The target is a bacterial DUF4258 domain-containing protein.

Target sequence: MAFKMDDIKEALKKDKIKWSGHILTRMQQRGIKIKDIINCLSNGEIIEYYEDDYPYPSCLILGDTVDNKSIHVVCALEEDNIWMITAYYPSKSEWLDDLKTRRR

Starting minibinder sequence: NRLRKIFYSFFDKIIRKVENGEPEFSVLKDVGILELAFIRFAKKNGASDEKIDELLEEFDELYNSVEDGKSVEEIEKLLEKIVKLI

Backbone model:
């Protein structure tokens, strides 16, 4: 099933956003809090789809933290849940200025 | 079994990315998906809290090794350690 941004927003409304493993600890080490991830999901856009990820398809979302910093969030679909996989501040060494297009 | 098939698929992907110098975030995505699969499988099969904690600790070590830029050989060793837990 292909992710749409509306599916992620619906999951937010239904409390279907889940956290796996020690993801929160790892994100805090990068200065990224739950509220930053939720803000990204609330108004972000899917910029890459990883449909061949098995057993769970996943996607990359570009959005903003509550402090208006651009972040990338990766989430996966497992049953009806959207699982947060990782989040990071994108580097311009790897992405063009739009933070959506990979440098070659 | 099914979990082992998933594991070796990700094993190959992670190692190839590390060998090719792919960005850290690309490797960490695969680590995260693999971790989700292992934890969800273990929980669905009734694994104890202690077993879940053991898996999480091993995945933390793998995650940290990728972040620290450890060699492909060190990352292979950690992946082999994880497969022995299933």
């Amino acid at each position: 099933m292909a992710f749409k941004m509306d599916d992620i927003k619906e999951a937010l409304k239904k409390d279907k956003i889940k956290w796996s493993g020690h993801i929160l600890t790892r994100m805090q080490q990068r200065g990224i809090k739950i509220k930053d991830i939720i803000n990204c999901l609330s108004n972000g856009e899917i910029i890459e789809y990883y449909e061949d990820d098995y057993p769970y398809p996943s996607c990359l979302i570009l959005g903003d933290t509550v402090d208006n910093k651009s972040i990338h969030v990766v989430c996966a679909l497992e049953e009806d849940n959207i699982w947060m996989i990782t989040a990071y501040y994108p580097s311009k060494s790897e992405w063009l200025d739009d933070l959506k297009t990979r440098r070659r | 079994n099914r979990l082992r098939k998933i594991f070796y698929s990700f094993f190959d992907k992670i190692i190839r990315k590390v060998e090719n110098g792919e960005p850290e975030f690309s490797v960490l995505k695969d680590v995260g998906i693999l971790e989700l699969a292992f934890i969800r499988f273990a929980k669905k099969n009734g694994a104890s809290d202690e077993k879940i904690d053991e898996l999480l600790e091993e995945f933390d070590e793998l995650y940290n090794s990728v972040e620290d830029g450890k060699s492909v050989e060190e990352i292979e060793k950690l992946l082999e350690k994880i497969v022995k837990l299933i």

All structures and binding effects described here are computed predictions, not measurements.

Would you expect mutating the binder's leucine 28 to phenylalanine to help it engage the target?

Prediction: No, engagement seems unaffected. In helix 2, Leu28 only grazes target Arg30, whereas phenylalanine rests against it. Binder Phe25 also gains Arg30 but leaves target Glu94, Trp95 and Arg102, so gains and losses may cancel. The starting design remains the parent, the best design so far, on which each variant is built.

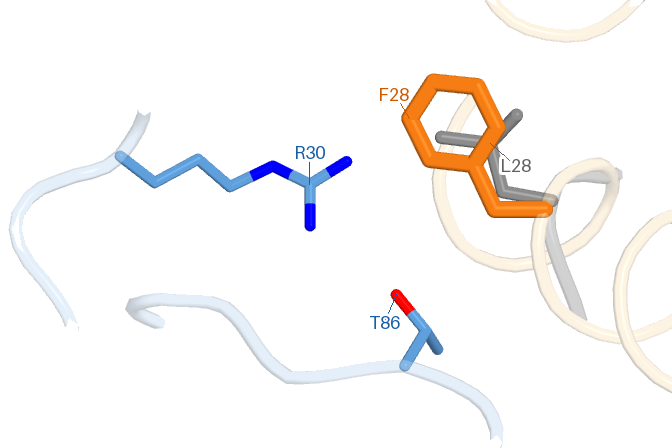
Leucine 28 to phenylalanine, with the old side chain in gray, the new one in orange, and target Arg30 and Thr86 in blue. The close-ups each come from a single predicted structure, whose polar contacts are dashed; the text goes by what most predictions agree on, which may be fewer bonds.

Would changing leucine 28 to valine and lysine 29 to glutamate hurt the binder's grip?

Prediction: Yes, it should weaken binding. Lys29, in helix 2, lies against target Tyr50 and Val74 and forms a salt bridge with Asp53. Glutamate keeps only Val74, while position 28 stays marginal. Reversing the charge near an aspartate is a plausible cause, though the two mutations are not separated here.

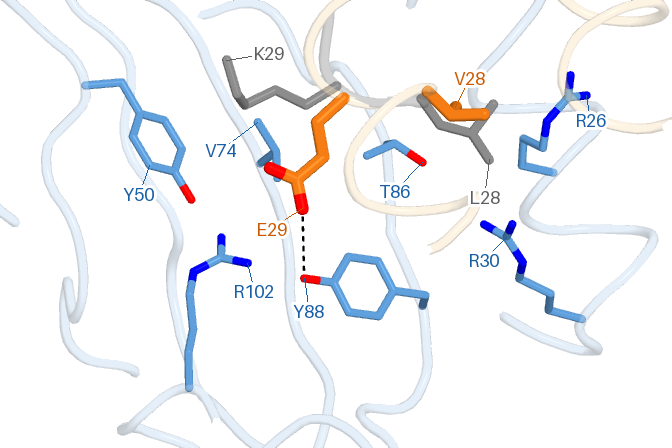
Leucine 28 to valine and lysine 29 to glutamate, with target Arg26, Arg30, Tyr50, Val74 and Thr86.

What is the verdict on serine 9 to histidine?

Prediction: Beneficial. Ser9, in helix 1, has no lasting contact, while the longer histidine just reaches target Asp52 and Tyr54. Binder Ala37 and Arg40 also gain packing against target Tyr56 and Glu78, respectively, so the benefit may come partly from better seating of helix 2. His9 is carried forward.

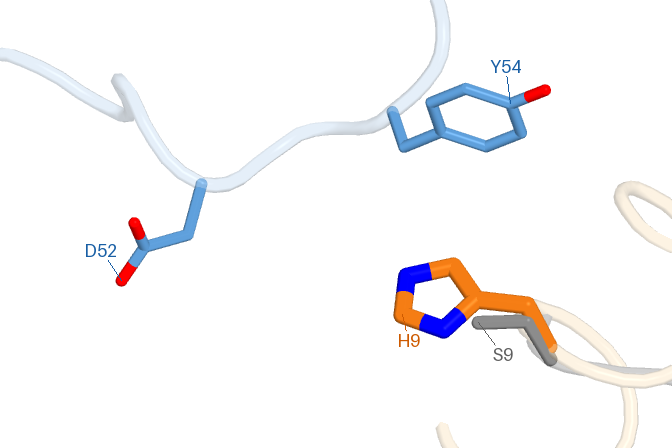
Serine 9 to histidine, with target Asp52 and Tyr54.

Does the leucine 36 to phenylalanine variant lose or gain affinity relative to the parent?

Prediction: It loses a great deal of affinity. Leu36, in helix 2, nestles against target Tyr56, Trp83 and Ile85. Phenylalanine keeps these and adds Glu78, but binder Arg40 loses its packing against that glutamate. The rigid ring is probably too bulky for this largely hydrophobic site.

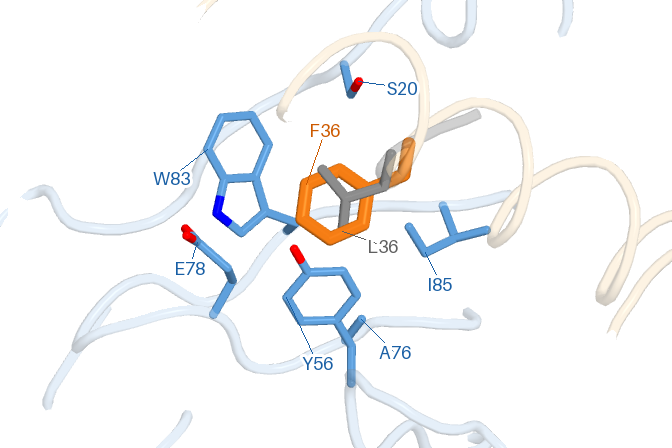
Leucine 36 to phenylalanine, with target Tyr56, Glu78, Trp83 and Ile85.

Would changing phenylalanine 59 to leucine and aspartate 60 to glutamate give you a better binder?

Prediction: No, a much worse binder. In helix 3, Leu59 gives up a faint contact with target Arg26, while Glu60 preserves aspartate's hydrogen bond to target His22 and salt bridge to Arg26. Binder Glu35 loses its own bridge to Arg26. Removing the ring may disturb the binder's helix packing, but the contacts do not clearly explain so large a drop.

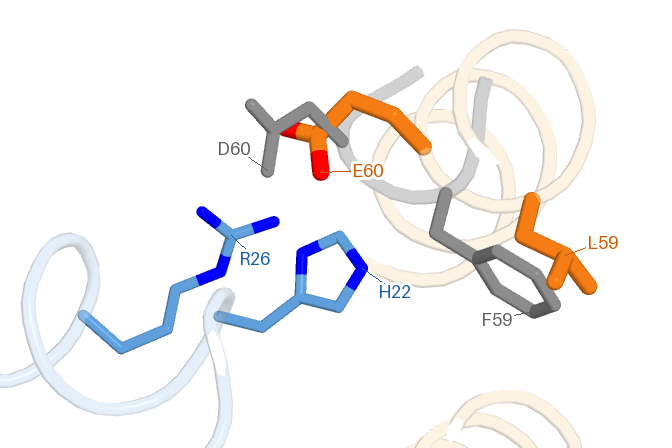
Phenylalanine 59 to leucine and aspartate 60 to glutamate, with target His22 and Arg26.

Is the variant with leucine 36 to valine and aspartate 60 to tyrosine predicted to be the better binder?

Prediction: No, it is predicted to be far worse. The shorter Val36 touches target Glu78 but no longer reaches Ile85, which binder Ile33 also loses. Tyr60 still leans on target His22, without the hydrogen bond to it or the salt bridge to Arg26. Poorer hydrophobic fit, the missing charge or both could be responsible.

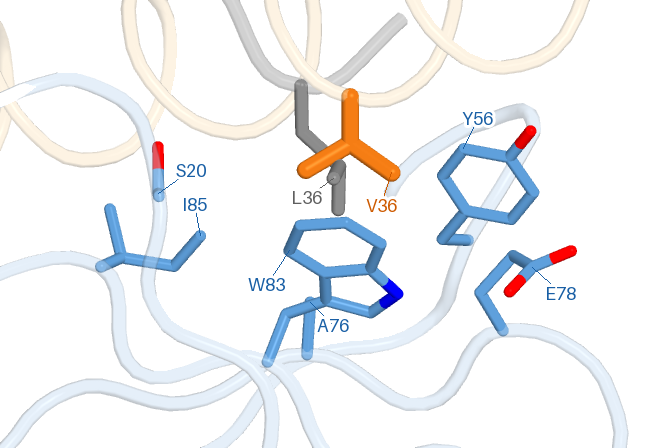
Leucine 36 to valine, with target Tyr56, Glu78, Trp83 and Ile85.

Would you expect phenylalanine 10 to tyrosine, together with aspartate 60 to glutamate, to help engagement?

Prediction: Yes, it should help. In helix 1, Phe10 simply rests on target Tyr54. Tyrosine, with its added hydroxyl, hydrogen-bonds to that residue's backbone and to target Asp53, which it also lies against. Glu60 retains the salt bridge to target Arg26. Neither mutation can be credited alone, but glutamate's presence here suggests that Leu59 drove the earlier setback. Both Tyr10 and Glu60 join the parent.

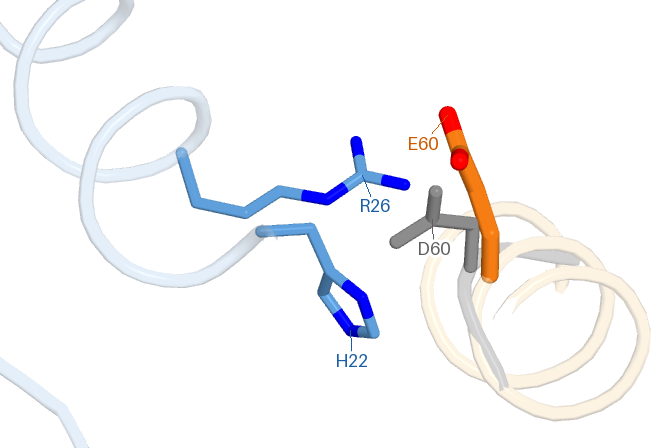
Aspartate 60 to glutamate, with target His22 and Arg26.

Would changing phenylalanine 25 to proline and serine 26 to aspartate hurt the binder's grip?

Prediction: No, it should improve it. Pro25 keeps phenylalanine's contact with target Tyr88 but drops Arg30, and Asp26 forms a salt bridge with target Arg102 where serine had no stable partner. Proline and aspartate also generally suit the start of a helix, so they may steady helix 2. Both are carried forward.

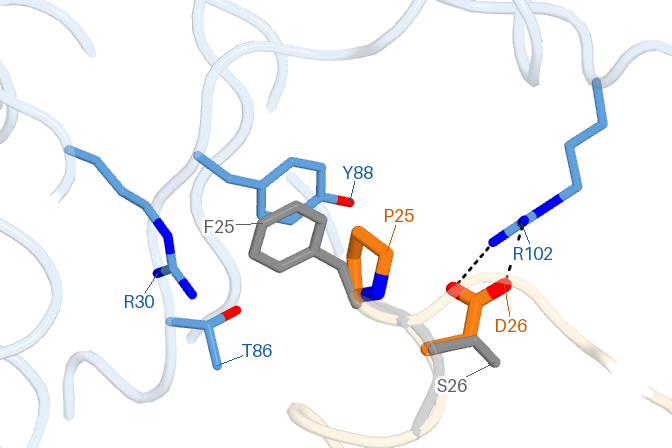
Phenylalanine 25 to proline and serine 26 to aspartate, with target Arg30, Thr86, Tyr88 and Arg102.

What is the verdict on isoleucine 33 to aspartate with arginine 40 to lysine?

Prediction: Strongly detrimental. In helix 2, Ile33 covers target Ile85, whereas aspartate abandons it and puts a negative charge near target Asp53. Binder Tyr10 loses its hold on Asp53 too. Lys40 preserves arginine's contact with target Trp83 and salt bridge to Glu78, making Asp33 the likelier culprit.

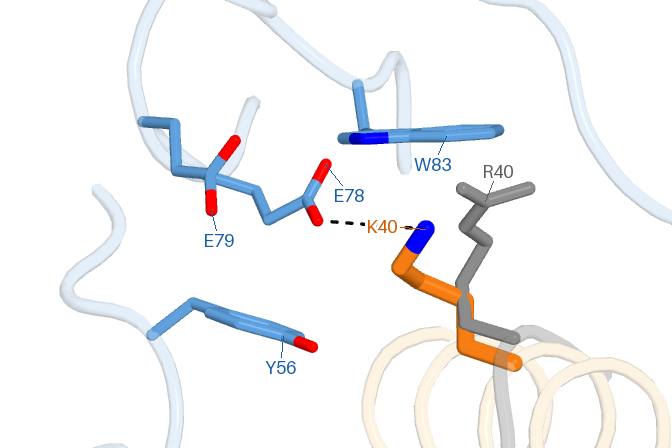
Arginine 40 to lysine, with target Tyr56, Glu78, Glu79 and Trp83.

Does the variant with lysine 29 to leucine and glutamate 35 to aspartate lose or gain affinity?

Prediction: It loses affinity. Leu29 still meets target Tyr50 and Val74 but cannot form a salt bridge with Asp53, and binder Tyr10 loses its hydrogen bond there. Asp35, in helix 2, retains glutamate's hydrogen bond to target His22. Position 29 thus seems to need charge as well as a hydrocarbon stem.

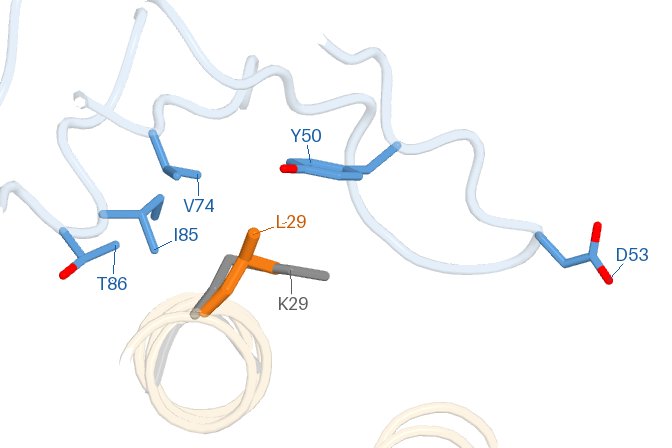
Lysine 29 to leucine, with target Tyr50, Asp53 and Val74.

Would changing lysine 29 to glycine and lysine 44 to tyrosine give you a better binder?

Prediction: No, a worse binder. Lacking a side chain, Gly29 gives up target Tyr50, Val74 and Asp53 and merely brushes Ile85 and Thr86. Tyr44, late in helix 2, forfeits lysine's salt bridges to target Glu78 and Glu79. Each mutation removes a positive charge facing acidic surface, so either could contribute.

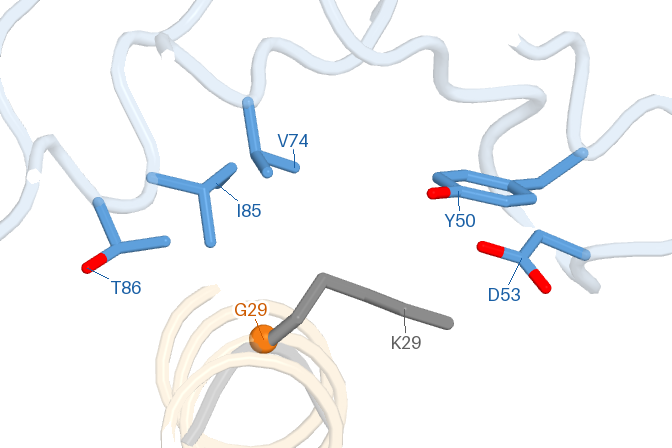
Lysine 29 to glycine, with target Tyr50, Asp53, Val74, Ile85 and Thr86.

Is the variant with lysine 5 to tyrosine and tyrosine 63 to arginine predicted to be the better binder?

Prediction: No, it is predicted to be comparable. In helix 1, Tyr5 lies against target Tyr54 as lysine does. In helix 3, Arg63 loses tyrosine's contact with target His22 but stays against Arg26 despite their like charges. Both positions appear tolerant, and the parent is unchanged.

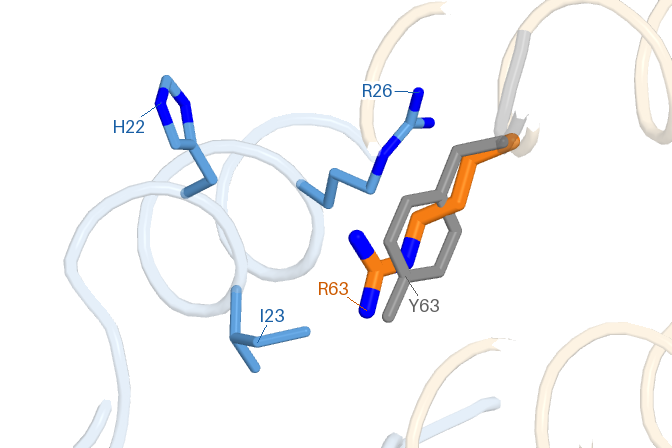
Tyrosine 63 to arginine, with target His22, Ile23 and Arg26.

Would you expect proline 25 to histidine, with lysine 44 to asparagine, to help engagement?

Prediction: No, engagement seems unaffected. Proline touches only target Tyr88, while histidine packs against and hydrogen-bonds to both Tyr88 and Trp95. Asn44 loses the salt bridges to target Glu78 and Glu79. The effects may offset each other, or both may be small. Neither mutation is kept.

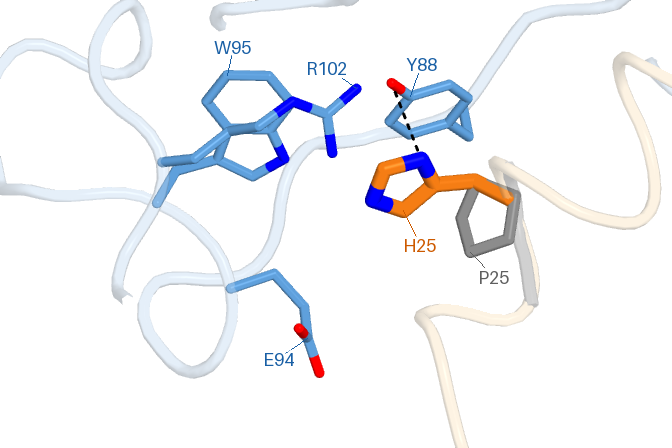
Proline 25 to histidine, with target Tyr88, Glu94, Trp95 and Arg102.

Would the arginine 2 to isoleucine variant hurt the binder's grip?

Prediction: No, binding should hold steady. At the beginning of helix 1, neither side chain makes lasting contact with the target, which probably explains why so different a residue matters little. The parent keeps Arg2.

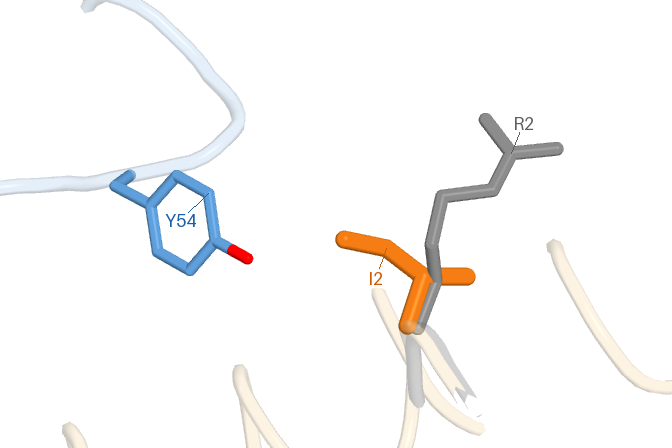
Arginine 2 to isoleucine, with target Tyr54.

What is the verdict on alanine 37 to tyrosine with arginine 40 to histidine?

Prediction: Strongly detrimental. Ala37 sits against target Tyr56, and tyrosine extends onto Tyr54, Pro55 and Trp83 as well. His40 keeps target Trp83 but loses the Glu78 salt bridge. Binder Lys44 also loses Glu78, and binder Leu36 leaves Tyr56. The large ring may wedge helix 2 out of place, and the mostly uncharged histidine is probably a poor substitute for arginine.

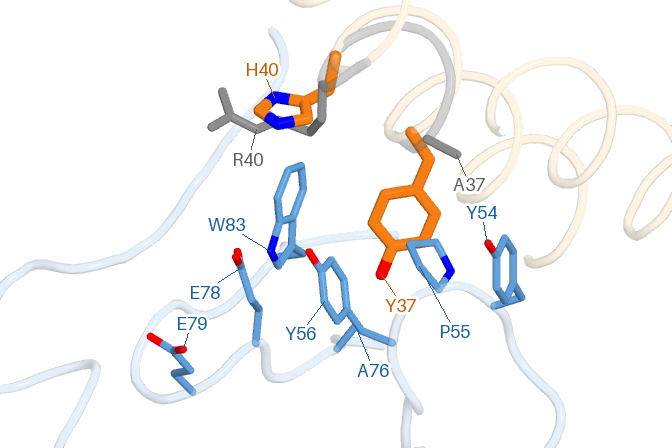
Alanine 37 to tyrosine and arginine 40 to histidine, with target Tyr54, Pro55, Tyr56, Glu78 and Trp83.

Does the variant with tyrosine 63 to leucine and valine 72 to alanine lose or gain affinity?

Prediction: Neither gain nor loss. Leu63 covers target His22 and Arg26 as tyrosine does, suggesting that the aromatic ring is dispensable. Position 72, in helix 4, stays out of the interface with either residue. Neither mutation is adopted.

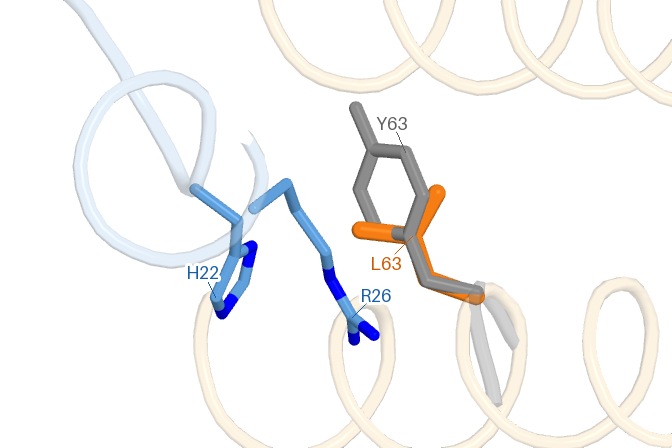
Tyrosine 63 to leucine, with target His22 and Arg26.

Would changing glutamate 35 to arginine give you a better binder than the parent?

Prediction: No, an equivalent binder. Glutamate's hydrogen bond to target His22 gives way to glancing contacts with Ser20 and His22, and binder Leu56 also loses His22. These interactions apparently contribute little, since even a charge reversal is tolerated. Glu35 stays.

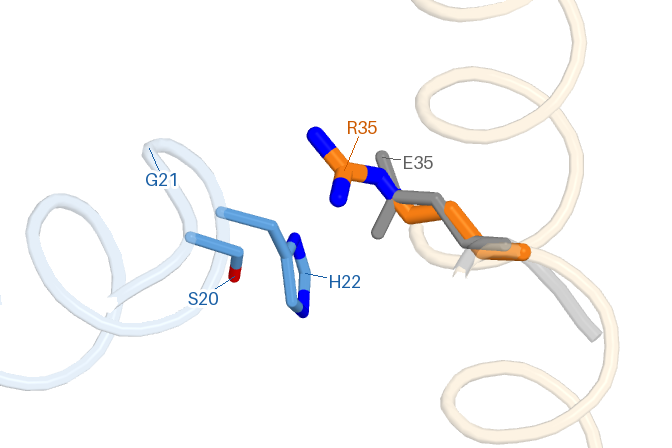
Glutamate 35 to arginine, with target Ser20, Gly21 and His22.

Is the variant with only lysine 29 to glutamate predicted to be the better binder?

Prediction: No, it is predicted to be far worse. Glu29 still rests on target Tyr50 and Val74, but the salt bridge to Asp53 becomes a close approach of like charges. Binder His9 and Tyr10 lose their hydrogen bonds to the target's Asp52 backbone and Asp53, respectively. This variant isolates position 29 and suggests that repulsion there unsettles the wider hold on the acidic loop.

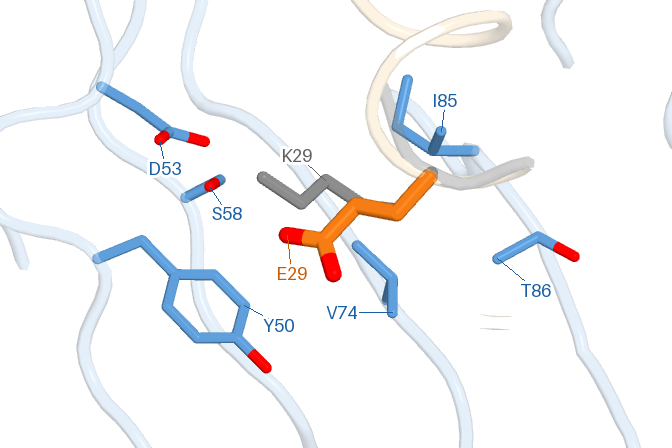
Lysine 29 to glutamate, with target Tyr50, Asp53 and Val74.

Would you expect lysine 5 to glutamate, with tyrosine 10 to phenylalanine, to help engagement?

Prediction: No, engagement seems unaffected. Glu5 loses lysine's contact with target Tyr54. Phe10 remains against target Asp53 but lacks tyrosine's hydrogen bonds. Those bonds therefore look dispensable here, a caution against crediting the earlier gain to the hydroxyl alone. The parent is retained.

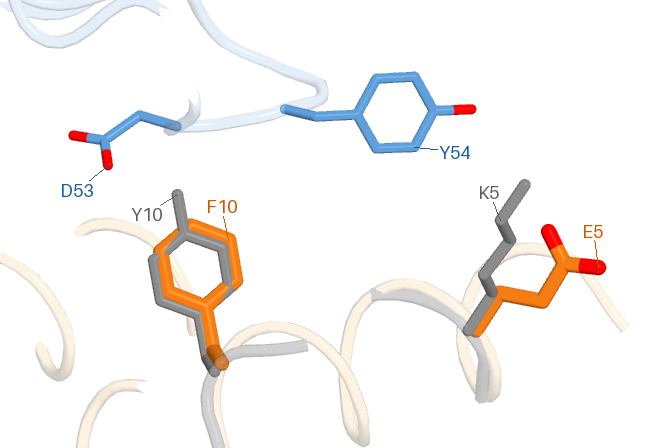
Lysine 5 to glutamate and tyrosine 10 to phenylalanine, with target Asp53 and Tyr54.

The best design overall combines serine 9 to histidine, phenylalanine 10 to tyrosine, phenylalanine 25 to proline, serine 26 to aspartate and aspartate 60 to glutamate. It is predicted to bind far better than the starting design, with a confidently modelled interface.

Final sequence: NRLRKIFYHYFDKIIRKVENGEPEPDVLKDVGILELAFIRFAKKNGASDEKIDELLEEFEELYNSVEDGKSVEEIEKLLEKIVKLI

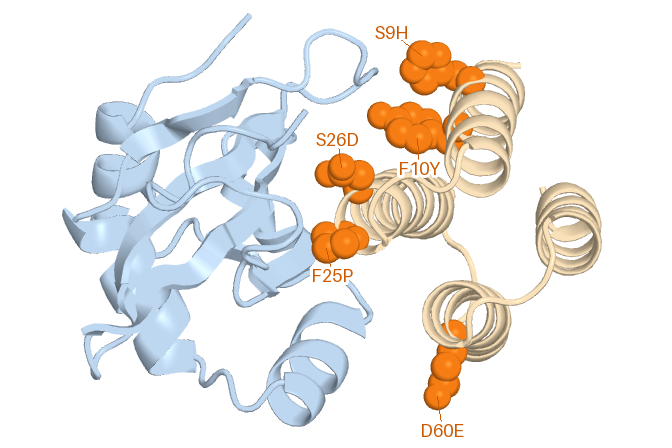
The final complex, with the target in pale blue, the binder in pale orange and the side chains that differ from the start as orange spheres.

The predictions favor a binder whose helix 2 pairs positive charges with a snug hydrophobic fit. Binder Lys29 faces target Asp53, and every variant replacing it fares worse. Binder Ile33, Leu36 and Ala37 supply modestly sized nonpolar side chains for target Ile85, Trp83 and Tyr56, while a positive residue at 40 meets target Glu78. Around this core, the predictions favor histidine at 9 and an aromatic ring at 10 beside the acidic loop, Pro25 with Asp26 near target Tyr88 and Arg102, and Phe59 with an acidic residue at 60 near target His22 and Arg26. Several of these preferences rest on paired mutations. Binder positions 2, 5, 35, 63 and 72 appear forgiving. The changes to avoid are negative charge at 29 or 33, large rings at 36 or 37 and, probably, shrinking residue 36 or 59 or removing the charge at 40 or 60.